Interviewer: The target is a GCN5 family acetyltransferase from Pseudomonadota, possibly just one domain of it, and the binder is a 73-residue minibinder.

Target: MSSNAPPSIQIRPPATPDEWDAAREIFREYGQSIRAALDSAAFDDEVAGLPGEYDEPRGGLVLAWIDGSLAGCCALRPLDAADYPNASEMKRLYVRRVFRGFGLGRQLTEAALDVARQCGYACVLLDTLDAMDAARALYADLGFEEIPPYYDSPLAGAHYLKADI

Starting binder: SAEERRHRLVRHALERARENPKFSPEFVRWLERILDAIENGGDVDAAIAGYSDPLEADRQLLAILGEYARESQ

Computed backbone of the complex, before any changes:
């Protein structure tokens, strides 16, 4: 049954215990989507301990909602990297399959960049296994450029990106 | 359900795109194909993937949908 009101689209941090349960739920979905590239034990600890490193005032975690239905997530944390002073890292960008193709990946990334600006970081780093030209074009459009790996044991096939903010 | 939310999202986007000539006819036809797939049991993922310029689709989607998302923060 359709509604007269436009659909509600919101990107915001979790505010209630139920919304933090939703954050843990969608983080687990993210983890399953990249299981081969993931240290399962460390990730389970991260989920159980949320907000963890994504806690204010030095980090942030945002959820995307469409008409009250959880649609996606993204998170930002401080990163201590010798080559990049005052850096942050964007992690756990994920959009549920049914909601892909409608620009939520861009909006979640923009929300994470806004968190990083509000926290006062000089840049945002990320690593991604996404090799599709559309994803690379999106990140370039948002100001990301490719950089060398910033971890000691880089994952095969991963790309490492940085945006000055 | 998530599918019902997607259906409403696509319908809303199509209504907004039809109301304003700044949105290209190609973008409008793309949304029409997606809506048809949803309503008539077609391949929705294939319809979504069928746009020739994903960055241009993303720009037009942002003009309709993105202001809602950012303003609520």
């Amino acid at each position: 049954m359709s509604s007269n009101a436009p659909p509600s689209i919101q990107i915001r941090p979790p505010a209630t215990p139920d919304e933090w349960d939703a954050a843990r739920e969608i983080f687990r979905e993210y983890g399953q989507s990249i299981r081969a590239a993931l240290d399962s034990a460390a990730f389970d600890d991260e989920v159980a301990g949320l907000p963890g490193e994504y806690d204010e005032p030095r980090g942030g975690l945002v959820l995307a909602w469409i008409d009250g239905s959880l649609a996606g997530c993204c998170a930002l944390r401080p990163l201590d990297a010798a080559d990049y002073p005052n850096a942050s890292e964007m992690k756990r960008l994920y959009v549920r399959r049914v909601f892909r193709g409608f620009g939520l990946g861009r909006q979640l990334t923009e929300a994470a960049l806004d968190v990083a600006r509000q926290c006062g970081y000089a840049c945002v780093l990320l690593d991604t296994l996404d090799a599709m030209d559309a994803a690379r074009a999106l990140y370039a459009d948002l100001g990301f450029e490719e950089i060398p790996p910033y971890y000691d044991s880089p994952l095969a096939g991963a790309h490492y990106l940085k945006a000055d903010i | 359900s998530a599918e019902e939310r997607r259906h409403r999202l696509v319908r809303h986007a199509l209504e907004r795109a039809r109301e304003n000539p700044k949105f290209s006819p190609e973008f409008v036809r793309w949304l029409e194909r997606i809506l048809d797939a949803i309503e008539n049991g077609g391949d929705v993922d294939a319809a979504i993937a069928g746009y020739s310029d994903p960055l241009e689709a993303d720009r037009q989607l942002l003009a309709i949908l993105g202001e809602y998302a950012r303003e609520s923060q």

Where do they meet?

Designer: The site takes in the target's N-terminal stretch through Ile9, a patch around Ile66 and Asp67, and the loop from Val98 to Gly103 with nearby helices. The binder faces it mainly with helices 1 and 4. All the structures and shifts in binding here come from computation, not measurement.

Interviewer: Each round is compared with the running best, initially the starting binder. What comes of changing its glutamate 3 to isoleucine and tryptophan 30 to phenylalanine?

Designer: The pair underperforms badly in silico. Glu3, on helix 1, rests against the target's Val98, while Trp30, on helix 2, grazes the target's Gly101. The swaps remove a charge and shrink a ring, but the variant has no reliable placement on the target, and neither can be blamed alone.

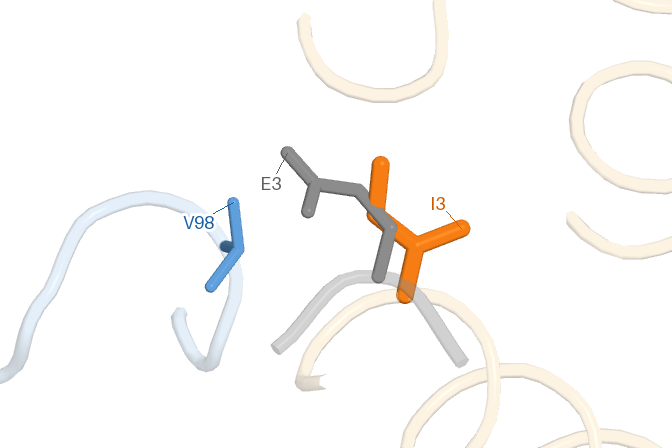
Glutamate 3 to isoleucine beside the target's Val98, with the old side chain gray, the new one orange and the target blue. Each close-up shows one of several predicted models, with close polar atoms joined by dashes; the text counts only contacts that most of the models share.

Interviewer: And tryptophan 30 to arginine, by itself?

Designer: That is predicted to weaken binding. Tryptophan's faint contact with the target's Gly101 hardly explains it, and the arginine variant's pose is uncertain. Perhaps the ring supports the binder's own fold in a way a charged chain cannot.

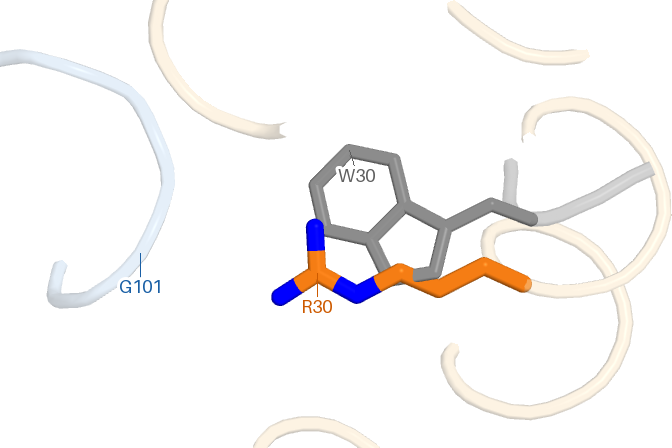
Tryptophan 30 to arginine near the target's Gly101.

Interviewer: What about glutamate 3 to aspartate with arginine 6 to lysine?

Designer: This variant is predicted to bind far more weakly, though both charges are preserved. On helix 1, Arg6 hydrogen-bonds to the backbone of the target's Val98 and lies against its Val98 and Phe102, while Glu3 touches the same valine. No trustworthy pose emerges. Shorter side chains may fail to reach those partners, and lysine lacks arginine's flat, hydrogen-bonding head.

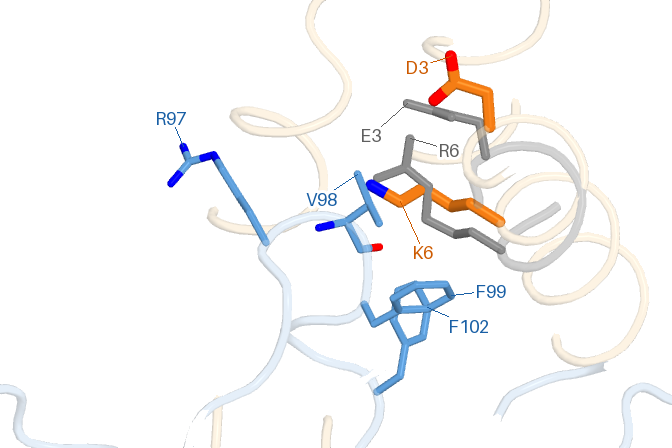
Arginine 6 to lysine and glutamate 3 to aspartate, with the target's Val98, Phe99 and Phe102.

Interviewer: How does glycine 66 to alanine fare, on helix 4?

Designer: It underperforms in silico. Gly66 has no consistent target contact and the variant cannot be placed with confidence, so contacts offer no explanation. Alanine usually suits a helix, but there may be little room for its methyl group here.

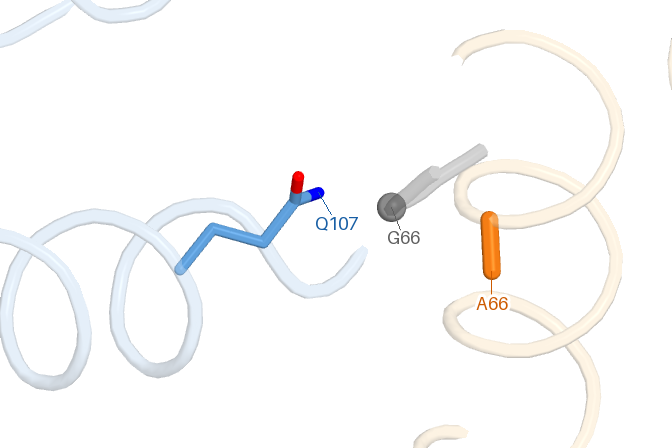
Glycine 66 to alanine, overlaid on the earlier pose near the target's Gln107.

Interviewer: Suppose we change alanine 2 to tyrosine and histidine 12 to tryptophan?

Designer: Together they are predicted to weaken binding greatly. Along helix 1, Ala2 sits against the target's Phe99, and His12 against its Pro6 and Pro7. Both replacements are bulkier, so crowding is plausible, but without a dependable pose I can't say where.

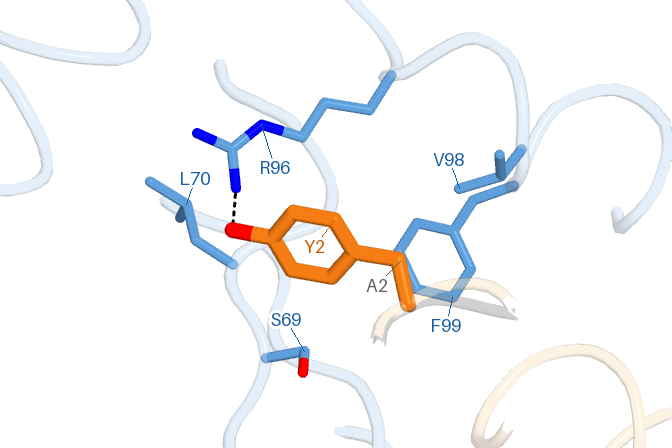
Alanine 2 to tyrosine, with the target's Ser69, Val98 and Phe99.

Interviewer: What does arginine 8 to phenylalanine do?

Designer: It underperforms by a wide margin in silico. Arg8, also on helix 1, forms a salt bridge with the target's Asp67 and a hydrogen bond to the backbone of its Ala5. A phenyl ring can supply neither, which probably explains the loss, although the new arrangement is unresolved.

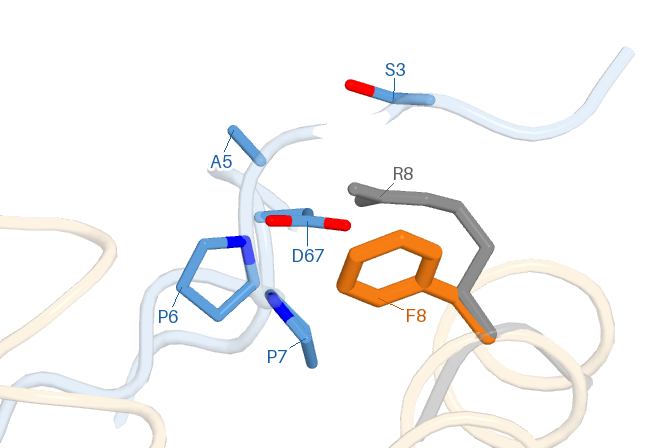
Arginine 8 to phenylalanine, overlaid on the earlier pose beside the target's Ala5, Pro6 and Asp67.

Interviewer: And arginine 70 to tyrosine with glutamine 73 to threonine?

Designer: Predicted binding stays about the same. Arg70, on helix 4, only brushes the target's Glu110, whereas tyrosine nestles against its Pro13, Val62, Val115 and Gln118. At the binder's tail, Thr73 trades a glancing touch on the target's Pro13 for a hydrogen bond to its Glu56. The binder's Leu9 gains the target's Ile66, but Tyr68 on helix 4 loses the target's Ile9. More contact need not mean a better design, and the swaps are not kept.

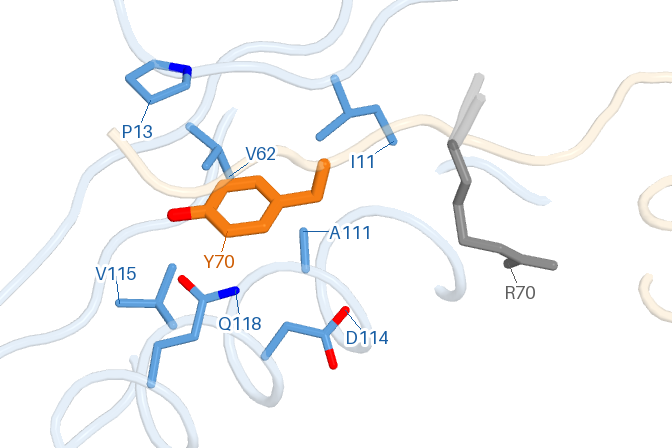
Arginine 70 to tyrosine, with the old binder overlaid on the new pose near the target's Pro13, Val62, Val115 and Gln118.

Interviewer: What happens with glutamate 3 to leucine?

Designer: It comes out roughly level in silico. Leucine leans on the target's Val98 as glutamate does, suggesting the charge is dispensable. Elsewhere, the binder's Arg6 loses its hydrogen bond to that valine, and its Arg59 approaches the target's similarly charged Arg106. The running best is unchanged.

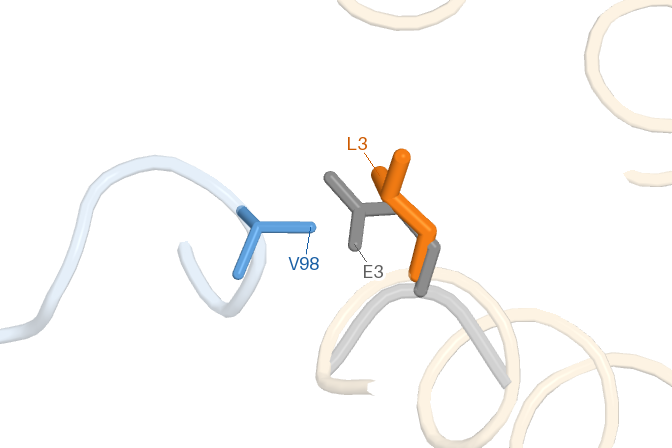
Glutamate 3 to leucine beside the target's Val98.

Interviewer: How about leucine 61 to asparagine?

Designer: The result is predicted to bind much more weakly. Leu61 reaches from helix 4 to the target's Phe102, a ring also contacted by the binder's Arg6, Leu9, Val10 and Ile48. The variant lacks a credible pose, but a polar amide is probably a poor fit in that greasy cluster.

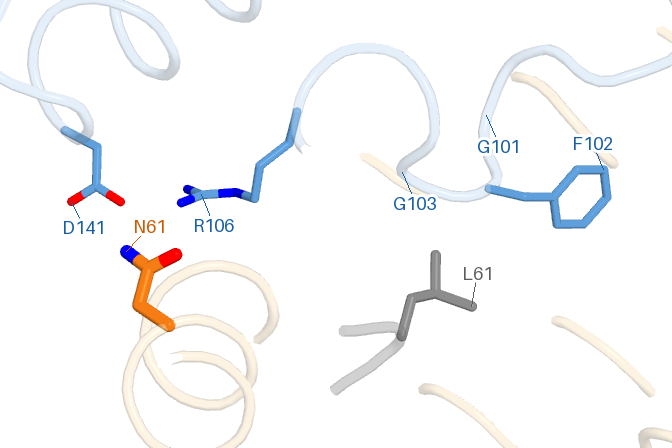
Leucine 61 to asparagine, overlaid on the earlier pose by the target's Gly101, Phe102 and Gly103.

Interviewer: This round takes arginine 5 to alanine and arginine 70 to methionine. How does it compare?

Designer: It far outperforms the start in silico and becomes the running best, carrying both swaps forward. On helix 1, Arg5 spreads across the target's Ile66, Asp67, Ser69 and Phe99, hydrogen-bonding to the Asp67 backbone. Alanine keeps just the hydrophobic partners, Ile66 and Phe99. Met70 settles on the target's Val115 in place of arginine's slight contact with Glu110. The binder's Leu9 also picks up the target's Ile66, while its own Glu3 leaves the target's Val98. Both patches may prefer nonpolar side chains, but I can't divide the credit.

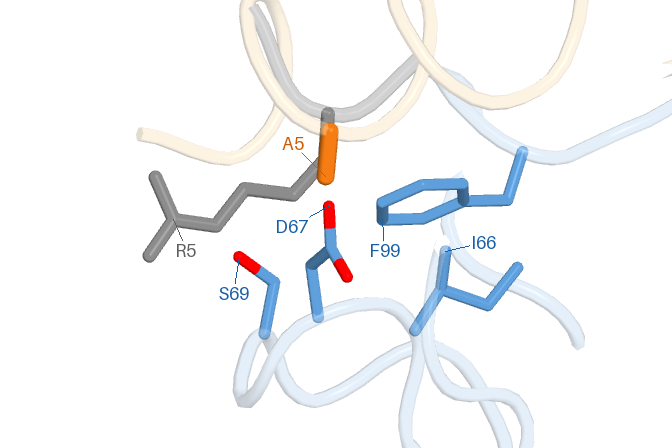
Arginine 5 to alanine, with the target's Ile66, Asp67, Ser69 and Phe99.

Interviewer: From there, what of leucine 61 to methionine and alanine 69 to arginine?

Designer: They are predicted to strengthen binding, and both join the running best. Met61 preserves the hydrophobic contact with the target's Phe102. Further along helix 4, Ala69 has a backbone hydrogen bond to the target's Ile11, whereas Arg69 only skims its Ile9 and Ile11. Those contacts don't explain the gain, which may arise elsewhere: the binder's His12 now hydrogen-bonds to the target's Ala5 backbone, and the binder's Trp30 and Leu62 meet the target's Phe102 and Arg106, respectively.

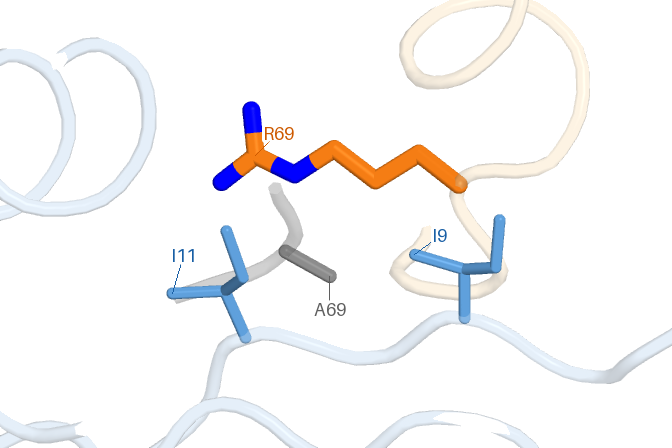
Alanine 69 to arginine, with the old binder overlaid on the new pose beside the target's Ile9 and Ile11.

Interviewer: What about arginine 6 to phenylalanine with histidine 12 to tryptophan?

Designer: In silico, that severely underperforms the running best. His12 fits along the target's Asn4 through Pro7 and bonds to its Ala5 backbone, while the binder's Arg6 bonds to the target's Val98 backbone. The new rings could disrupt either attachment, though no clear pose is available to show it.

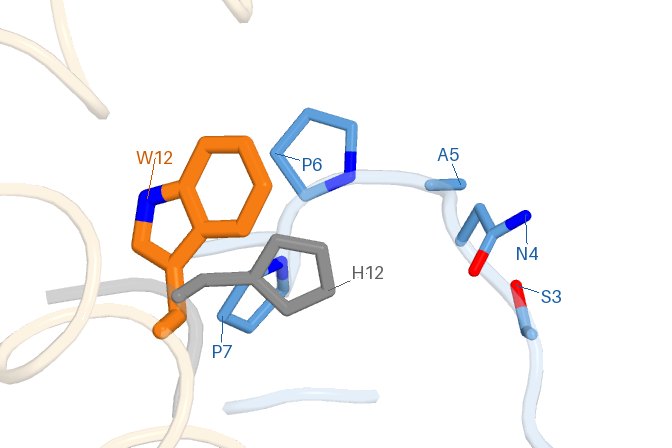
Histidine 12 to tryptophan along the target's Ser3 through Pro7.

Interviewer: And arginine 6 to phenylalanine alone?

Designer: It too is predicted to bind far more weakly, again with no settled pose. Phenylalanine might cover the target's Val98 and Phe102, but cannot replace arginine's charge or hydrogen bonding. Since the Leu3 variant loses that hydrogen bond at no evident cost, arginine's shape or charge may matter as well. This swap suffices for a large loss, leaving the effect of Trp12 unknown.

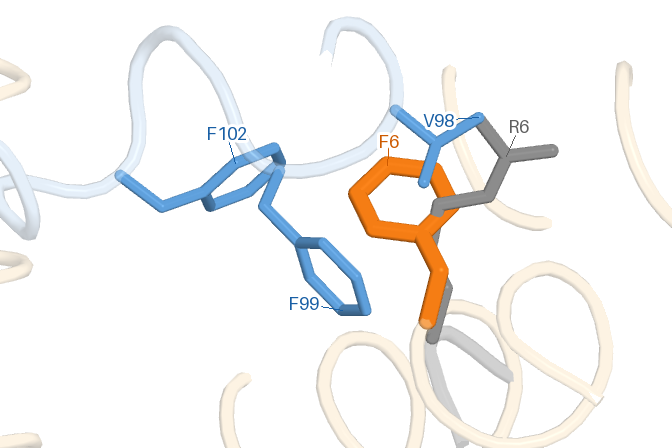
Arginine 6 to phenylalanine, with the target's Val98, Phe99 and Phe102.

Interviewer: What follows from alanine 2 to valine and leucine 9 to proline?

Designer: Binding is predicted to weaken sharply. Ala2 touches the target's Phe99 and Leu9 its Phe102, and where their replacements lie is uncertain. Proline lacks the backbone hydrogen a helix needs and may distort helix 1, but branched valine could contribute too.

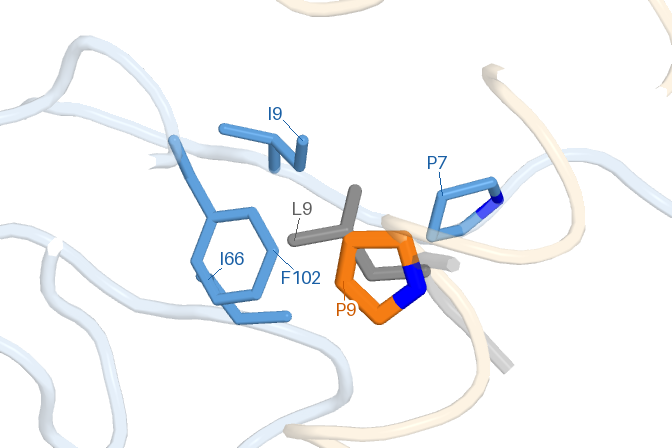
Leucine 9 to proline among the target's Pro7, Ile9, Ile66 and Phe102.

Interviewer: How do alanine 5 to methionine and aspartate 58 to valine perform?

Designer: They underperform in silico and are dropped. Met5 retains alanine's contacts with the target's Ile66 and Phe99 and adds its Asp67. On helix 4, Val58 merely rests on the target's Gly103, where aspartate hydrogen-bonds to the backbone. The binder also gains contacts with the target's Pro7, Val98 and Gly101. The lost bond, or bulk at position 5, may outweigh those additions.

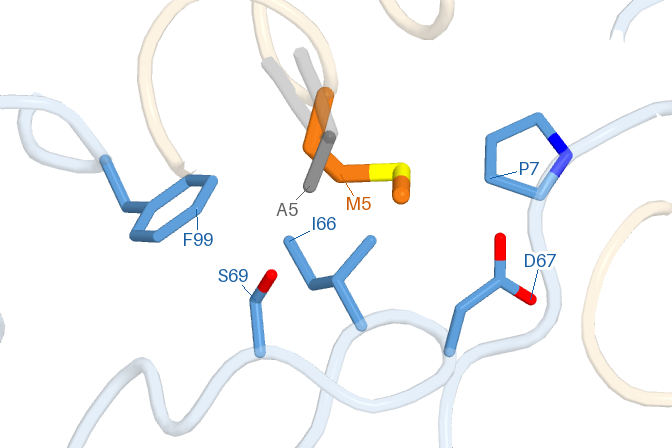
Alanine 5 to methionine, with the target's Ile66, Asp67 and Phe99.

Interviewer: What does leucine 62 to serine do?

Designer: That variant is predicted to bind much more tightly and becomes the running best. Leu62, on helix 4, lies against the target's Arg106 and Gln107. Serine tucks against the target's Gly103 and Arg106, hydrogen-bonds to the Gly103 backbone, and bonds to Gln107 through both its side chain and its backbone. A small hydroxyl seems to suit this polar spot and may allow a closer approach. Nearby, the binder's Arg6 gains the target's Phe99, its own Ile48 meets the target's Gly101, and Ile34 on helix 2 replaces Trp30 against the target's Phe102.

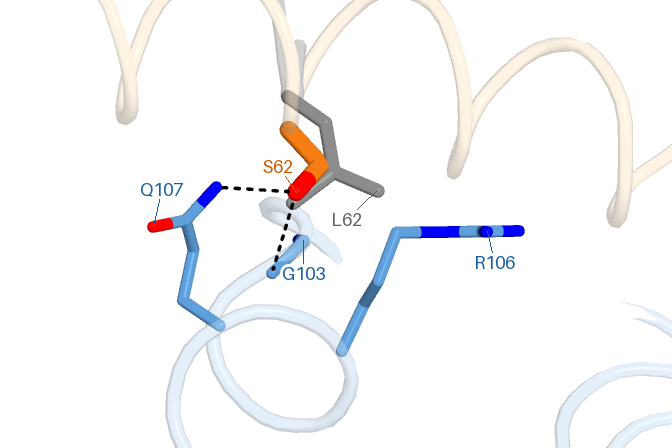
Leucine 62 to serine, with the target's Gly103, Arg106 and Gln107.

Interviewer: And aspartate 58 to proline with arginine 59 to aspartate?

Designer: These swaps are predicted to weaken binding and are not kept. Asp58 now forms a salt bridge with the target's Arg106. The binder's Arg59, despite lying near that positive charge, forms one with the target's Asp141. Neither replacement holds a lasting contact, and the binder's Arg6, Ile34 and Leu55 lose touch with the target's Phe99, Phe102 and Asp141, respectively. Lost charge pairing is a likely cause, though proline may also strain helix 4.

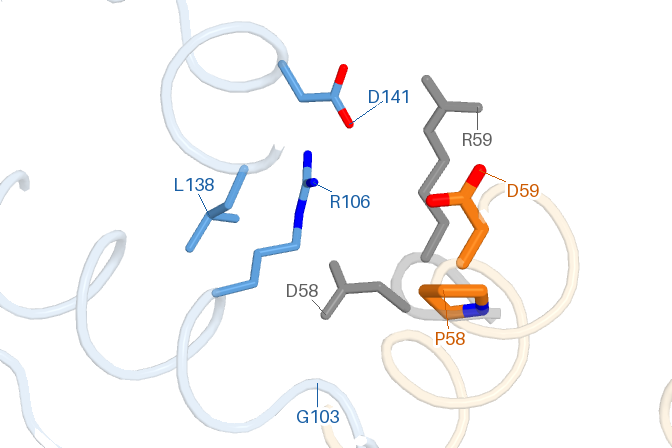
Aspartate 58 to proline and arginine 59 to aspartate, near the target's Arg106 and Asp141.

Interviewer: Which design is best overall?

Designer: The one combining arginine 5 to alanine, leucine 61 to methionine, leucine 62 to serine, alanine 69 to arginine and arginine 70 to methionine. It far outperforms the start in silico, with a confidently modelled interface. Here Arg69 lies against the target's Ile9 and Ile11 and hydrogen-bonds to its Gln107, while Met70 no longer shows a steady contact.

Its sequence: SAEEARHRLVRHALERARENPKFSPEFVRWLERILDAIENGGDVDAAIAGYSDPLEADRQMSAILGEYRMESQ

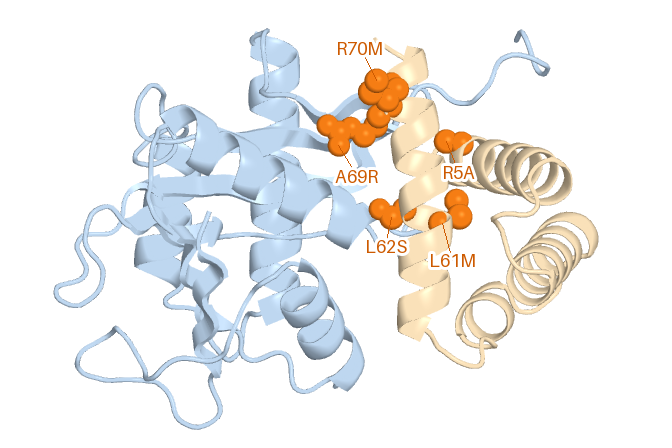
The whole final complex, with the target pale blue, the binder pale orange and side chains that differ from the start as orange spheres.

Interviewer: So what does this target want from a binder?

Designer: The predictions favor a hydrophobic cradle for the target's Phe102, built from the binder's Leu9, Val10, Ile34, Ile48 and methionine or leucine at 61. On helix 1, they favor Arg6 against the target's Val98 loop, and Arg8 reaching its Asp67 and N-terminal backbone. On helix 4, they favor a small, polar Ser62 for the target's Gly103 and Gln107.

Less certainly, because the evidence comes from paired swaps, they favor small residues at binder positions 2 and 5, histidine at 12, and Asp58 and Arg59 opposite the target's Arg106 and Asp141. They argue against phenylalanine at binder position 6 or 8, arginine at 30, asparagine at 61, alanine at 66 and, probably, proline within the contacting helices.